User: The target is a DUF4926 domain-containing protein from Oxalobacteraceae.

Target sequence: MKTKKFEQYDVVRVLEVRAAIGALDDAFNLRAPAIGDVATIIEVYTSPPGYEFECSDGNGITQWLMAFSPEDVDLELVKQ

Starting binder: NRLREFRRRLPETIERVEGLDPRERRRALLKMALRQLNANGLNVHDIYRFARKNPPDFVAEAEEFLAAN

All structures and binding effects here are computed rather than measured. How does the binder swap N38->Q look for binding?

Expert: Poor; predicted binding deteriorates. N38, in the binder's second helix, rests against target I61 and T62 and hydrogen-bonds to both the backbone and side chain of T62. The variant has no reliable modelled placement, but glutamine's extra carbon may push the amide out of register.

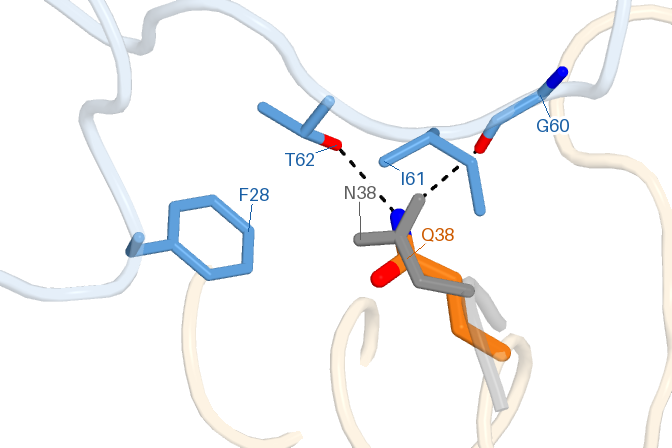
Binder N38->Q, with the old side chain gray, the new one orange, and target F28, G60, I61 and T62 blue. In every panel, a dashed line is a polar contact in that particular model; some don't hold up in repeat predictions, and the text doesn't count them.

User: Following L30->R, how does the binder compare with the parent sequence?

Expert: It is predicted to bind worse. L30, also in helix 2, lies against target I42. Where arginine would sit is uncertain, though a long, charged side chain probably suits that nonpolar contact poorly.

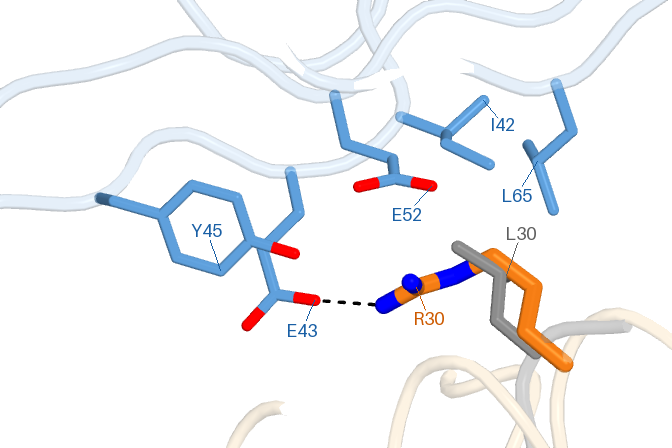
L30->R near target I42, E43, Y45, E52 and L65.

User: Would the variant with L34->R and N38->V be preferred over the parent sequence?

Expert: No, the parent is expected to bind far better. Binder L34 in helix 2 contacts target F28, E54 and L65. Arginine brings charge to a largely greasy patch, and valine cannot make N38's hydrogen bonds. Either could hurt, and no dependable structure emerges.

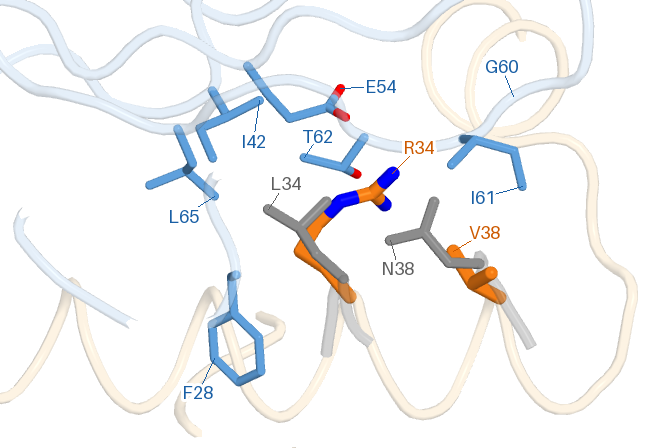
L34->R and N38->V among target F28, E54, I61, T62 and L65.

User: How does N38->H look?

Expert: Poor; computed binding weakens, and the binder's placement is unclear. Histidine can form hydrogen bonds, but its ring presumably cannot match asparagine's fit to target T62.

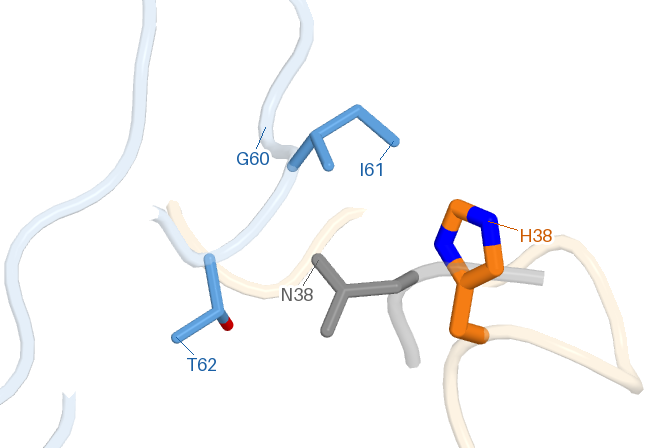
N38->H beside target G60, I61 and T62.

User: With L30->R and N38->Q together, how does the binder compare?

Expert: It is predicted to bind worse than the parent sequence, as with each swap alone. No trustworthy arrangement shows what replaces the contacts with target I42 and T62, and neither swap appears to rescue the other.

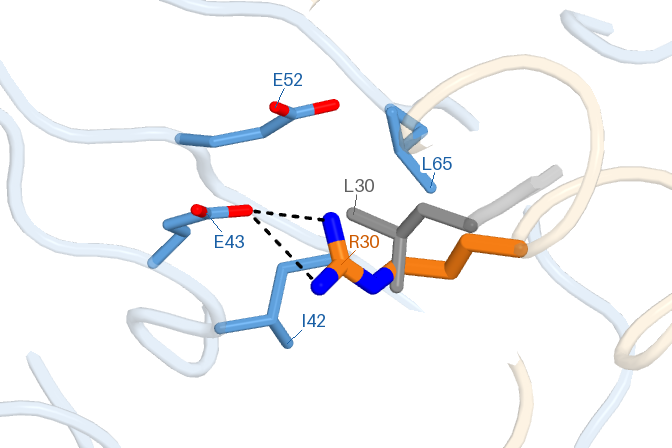
L30->R with target I42, E43, E52 and L65.

User: Would the L30->I variant be preferred?

Expert: No; neither is predicted to bind better, so L30 stays. Isoleucine keeps the contact with target I42 and also reaches L65, while binder R26, N43 and V44 gain contacts without evident benefit. Its tolerance, unlike arginine's, suggests this position favors a nonpolar side chain.

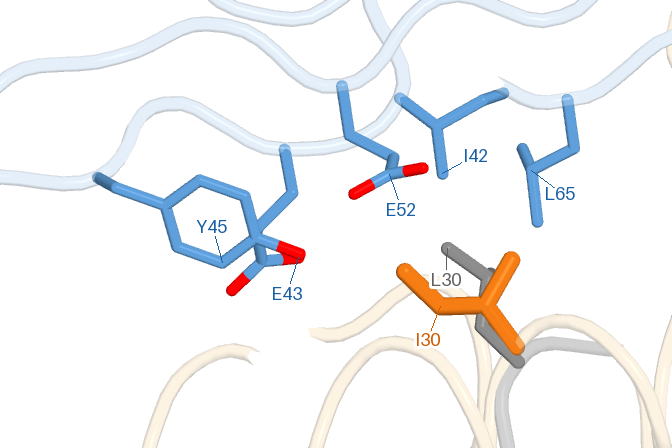
L30->I near target I42, E43, Y45, E52 and L65.

User: How do H45->E and I47->F look together?

Expert: Promising: predicted binding improves greatly, and this variant becomes the parent sequence. Both positions are in binder helix 3. H45 leans on target V11, whereas E45 hydrogen-bonds to target S56 but sits near the like charge of E54. Binder I47 makes no steady target contact, and F47 only grazes target Y9.

Elsewhere, binder R26 gains packing against target E43 and Y45, and binder L30 against target E52. The pair may seat the helices better, but neither swap can take the credit alone.

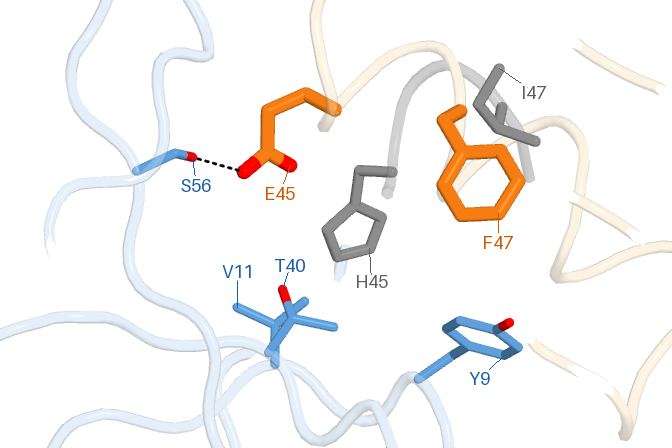
H45->E and I47->F with target Y9, V11, T40 and S56.

User: Following L34->F and F58->W, how does the binder compare with the parent sequence?

Expert: Its modelled binding is far worse. F34 keeps leucine's partners and adds target I42. In binder helix 4, W58 retains phenylalanine's contacts with target Y9 and I42 and adds a hydrogen bond to E43. However, binder R26 and L30 lose some packing, and N38 loses its bond to the target T62 backbone. The larger rings may displace their neighbors.

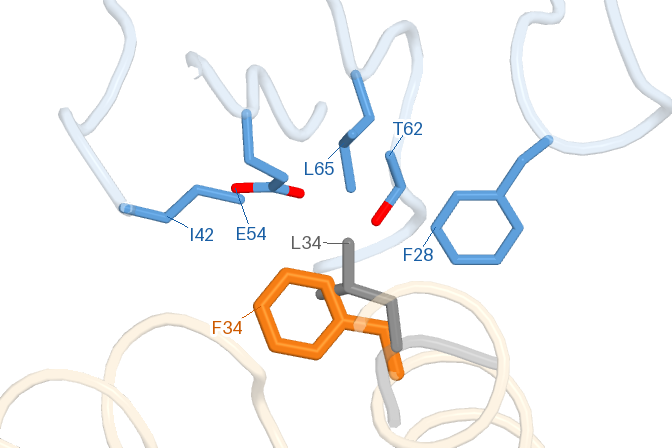
L34->F among target F28, I42, E54, T62 and L65.

User: Would the L34->W variant be preferred for engaging the target?

Expert: No, the parent sequence is predicted to bind far better. The variant cannot be placed with confidence. Tryptophan is probably too bulky for the space leucine fills among target F28, E54 and L65.

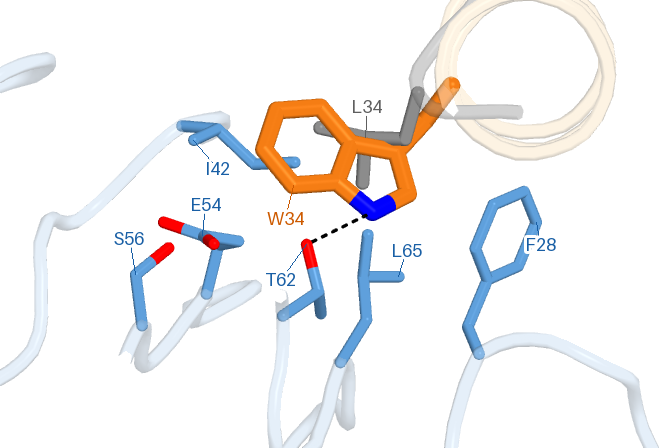
L34->W near target F28, I42, E54 and L65.

User: How do R26->K and F58->W look?

Expert: Poor; computed binding falls sharply. In helix 2, K26 keeps arginine's salt bridge to target E43 but loses Y45. Binder W58 still meets target Y9 and I42, and now touches and hydrogen-bonds to E43. Binder L30 loses target E52, and binder V44 loses its backbone bond to target G60, suggesting a wider shift that either swap could cause.

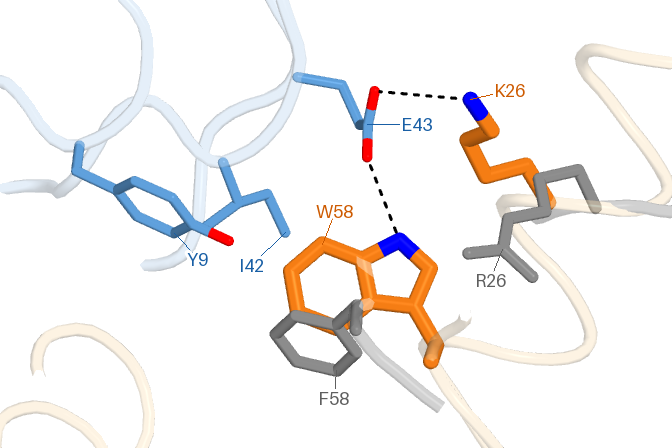
R26->K and F58->W near target Y9, I42 and E43, with the old binder overlaid on the new pose.

User: Following R23->M and R35->F, how does the binder compare?

Expert: It is expected to bind worse than the parent sequence. Both positions lie in helix 2. R23 contacts target Y45 and P48 and hydrogen-bonds to the P48 backbone, while methionine keeps only Y45. Binder position 35 touches target F28 either way. The lost contacts point toward R23->M, though the pair does not isolate it.

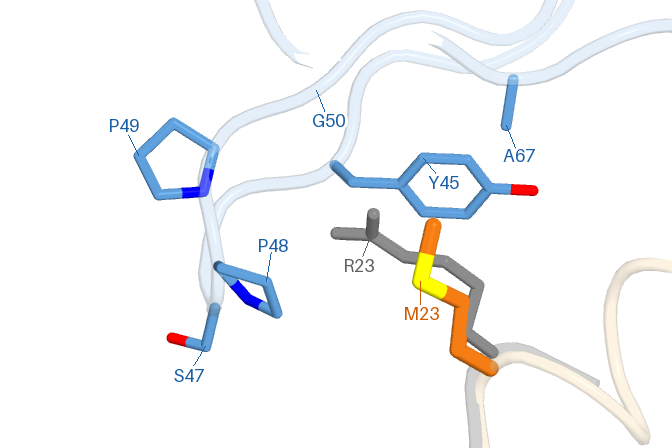
R23->M beside target Y45, S47, P48 and P49.

User: Would F58->W alone be preferred over the parent sequence?

Expert: No, the parent is predicted to bind better. Tryptophan adds target E43 to the existing Y9 and I42 contacts, but binder R26, L30 and L34 lose packing against target Y45, E52 and E54, respectively. Both double variants containing W58 fare worse still, suggesting that L34->F and R26->K each add a cost in its presence.

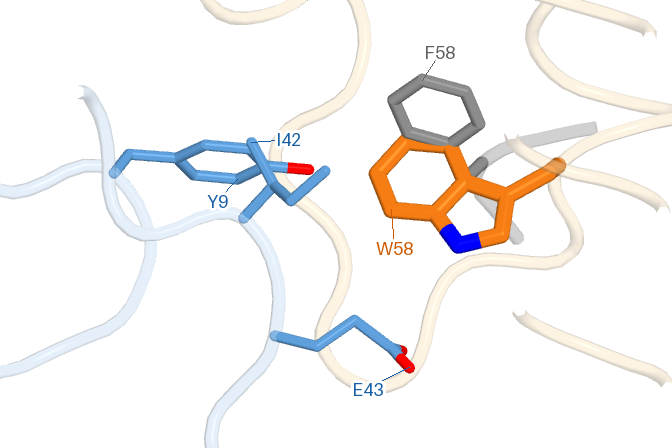
F58->W near target Y9, I42 and E43, with the old binder overlaid on the new pose.

User: How do N38->Q and Y48->A look?

Expert: Poor; predicted binding deteriorates greatly, with no convincing bound structure. In the parent sequence, Y48 in helix 3 spans target Y9, T40, I42 and E54 and hydrogen-bonds to E54. Alanine lacks both the ring and the hydroxyl. That loss plausibly matters, but N38->Q is unfavorable alone in the starting binder, so the blame may be shared.

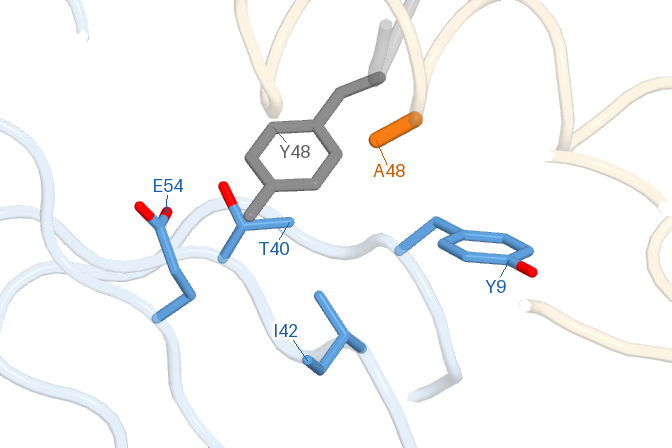
Y48->A among target Y9, T40, I42 and E54.

User: Following E45->H and P56->G, how does the binder compare?

Expert: It is predicted to bind better and becomes the parent sequence. Restoring H45 keeps the hydrogen bond to target S56, adds one to the target D57 backbone, and removes a negative charge near target E54. In the binder's loop, G56 keeps proline's backbone bond to target Q8.

Binder P55 and E61 gain contacts with target Y9, while binder R26, N38 and V44 give up some interactions. Less repulsion or a more flexible loop could explain the net gain.

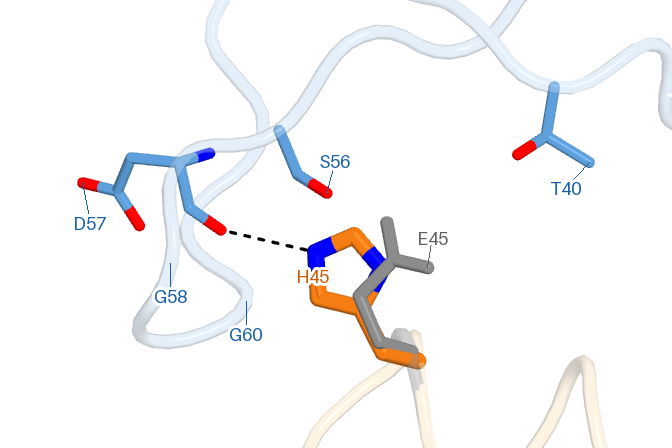
E45->H beside target T40, S56, D57, G58 and G60.

User: Would the K31->E variant be preferred?

Expert: No; modelled binding is about the same, so K31 stays. This helix 2 lysine forms a salt bridge with target D26 and touches F28 and L65. Glutamate keeps only the F28 packing and faces D26 with a like charge. The contacts do not explain why that is tolerated.

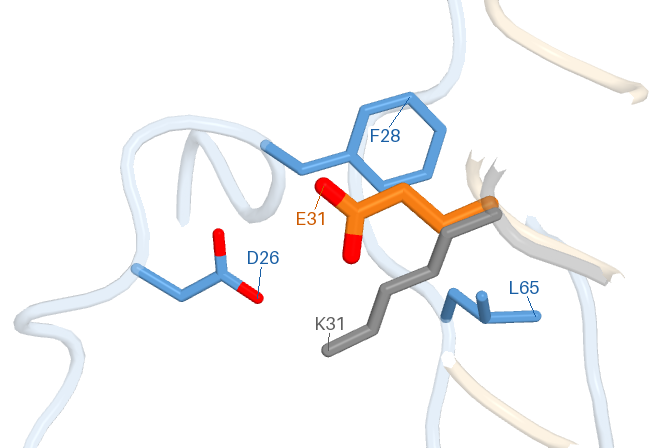
K31->E near target D26, F28 and L65.

User: How do R23->Q and G56->P look?

Expert: Poor; predicted binding drops steeply. Q23 still touches target Y45 but loses the packing and hydrogen bond at P48. Binder P56 only brushes target Q8, where glycine makes a backbone bond, and binder P55 and E61 let go of target Y9. Both sites may contribute.

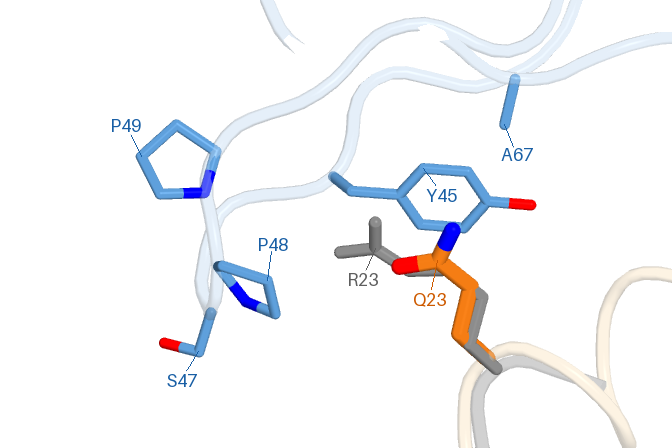
R23->Q beside target Y45, S47, P48 and P49.

User: Following R35->I, how does the binder compare with the parent sequence?

Expert: It is expected to bind comparably, and R35 is kept. Both side chains lie against target F28, so this contact seems to need some hydrocarbon surface more than a charge.

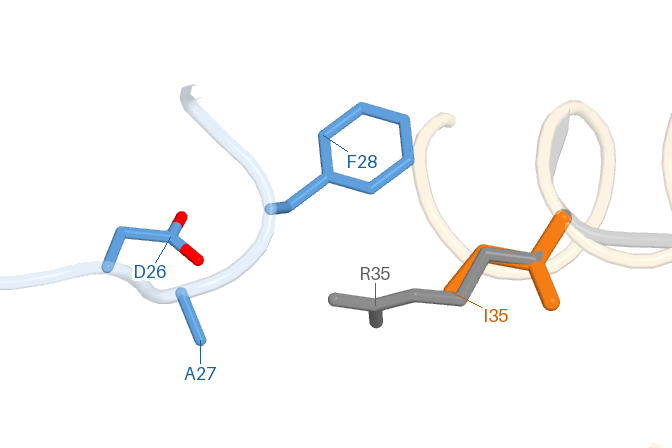
R35->I with target D26, A27 and F28.

User: Would the A51->V variant be preferred?

Expert: Yes, it is predicted to bind better, and it becomes the parent sequence. Position 51 in helix 3 touches target Y9 with either residue, and valine's extra methyl groups may fit the ring more snugly.

Binder N38 regains its bond to the target T62 backbone, and the binder G56 backbone bonds to target Y9. The gain comes despite binder R52, F58 and E61 losing some Y9 interactions, and binder D57 approaching the like charge of target E43.

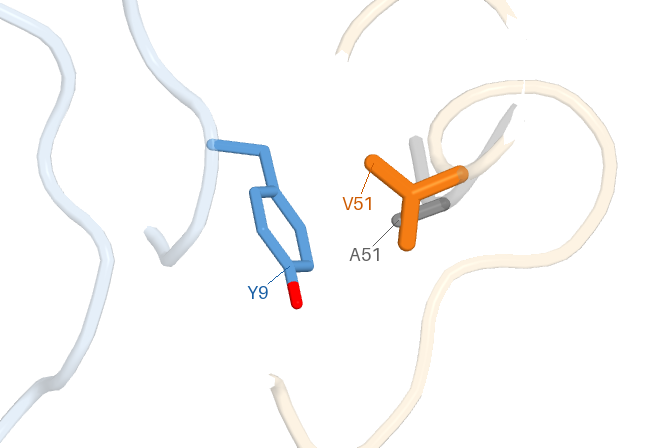
A51->V beside target Y9.

User: How does R26->M look?

Expert: Poor; computed binding declines, so R26 stays. Methionine touches target E43 and Y45 but cannot form arginine's salt bridge with E43. Binder F58 regains packing against target Y9, while binder R27, L34 and N38 lose interactions. Added packing apparently does not replace the charge pairing.

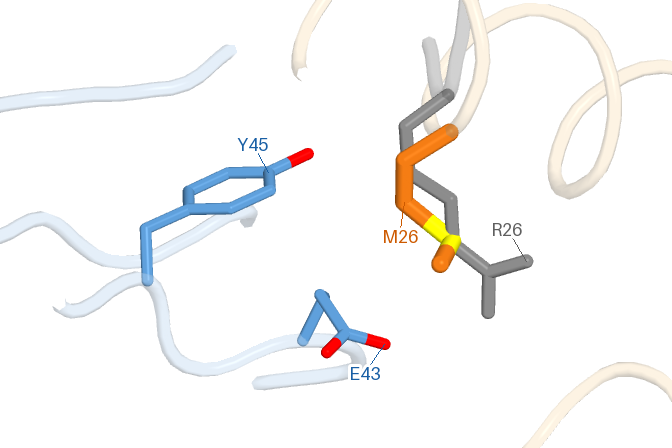
R26->M near target E43 and Y45.

User: Which design is best overall?

Expert: The one carrying I47->F, A51->V and P56->G, with position 45 back at histidine. It is predicted to bind far better than the start, and its interface is modelled with confidence.

Its sequence: NRLREFRRRLPETIERVEGLDPRERRRALLKMALRQLNANGLNVHDFYRFVRKNPGDFVAEAEEFLAAN

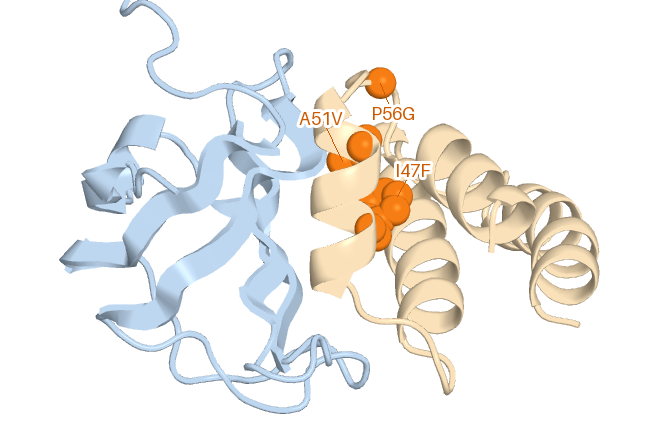
The whole final complex, with the target pale blue, the binder pale orange, and side chains that differ from the start as orange spheres.

User: What does this target want from a binder?

Expert: The predictions favor medium-sized aliphatic side chains in the middle of binder helix 2: leucine or isoleucine at 30 against target I42, and leucine at 34 against target F28 and L65. Around them, they favor asparagine at 38 to hydrogen-bond with target T62, arginine at 26 to pair with target E43, and probably arginine at 23 to reach the target P48 backbone. Binder positions 31 and 35 appear more forgiving.

Near target Y9 and I42, the favored binder residues are valine at 51, phenylalanine at 58 and probably tyrosine at 48. Binder H45, F47 and G56 belong to the best combination, although their evidence comes only from paired swaps.

The predictions argue against arginine at binder position 30, large rings or probably charge at 34, tryptophan at 58, longer side chains at 38, and losing the salt bridge at 26. A larger side chain can add contacts of its own while costing others, so each swap is best judged across the whole interface.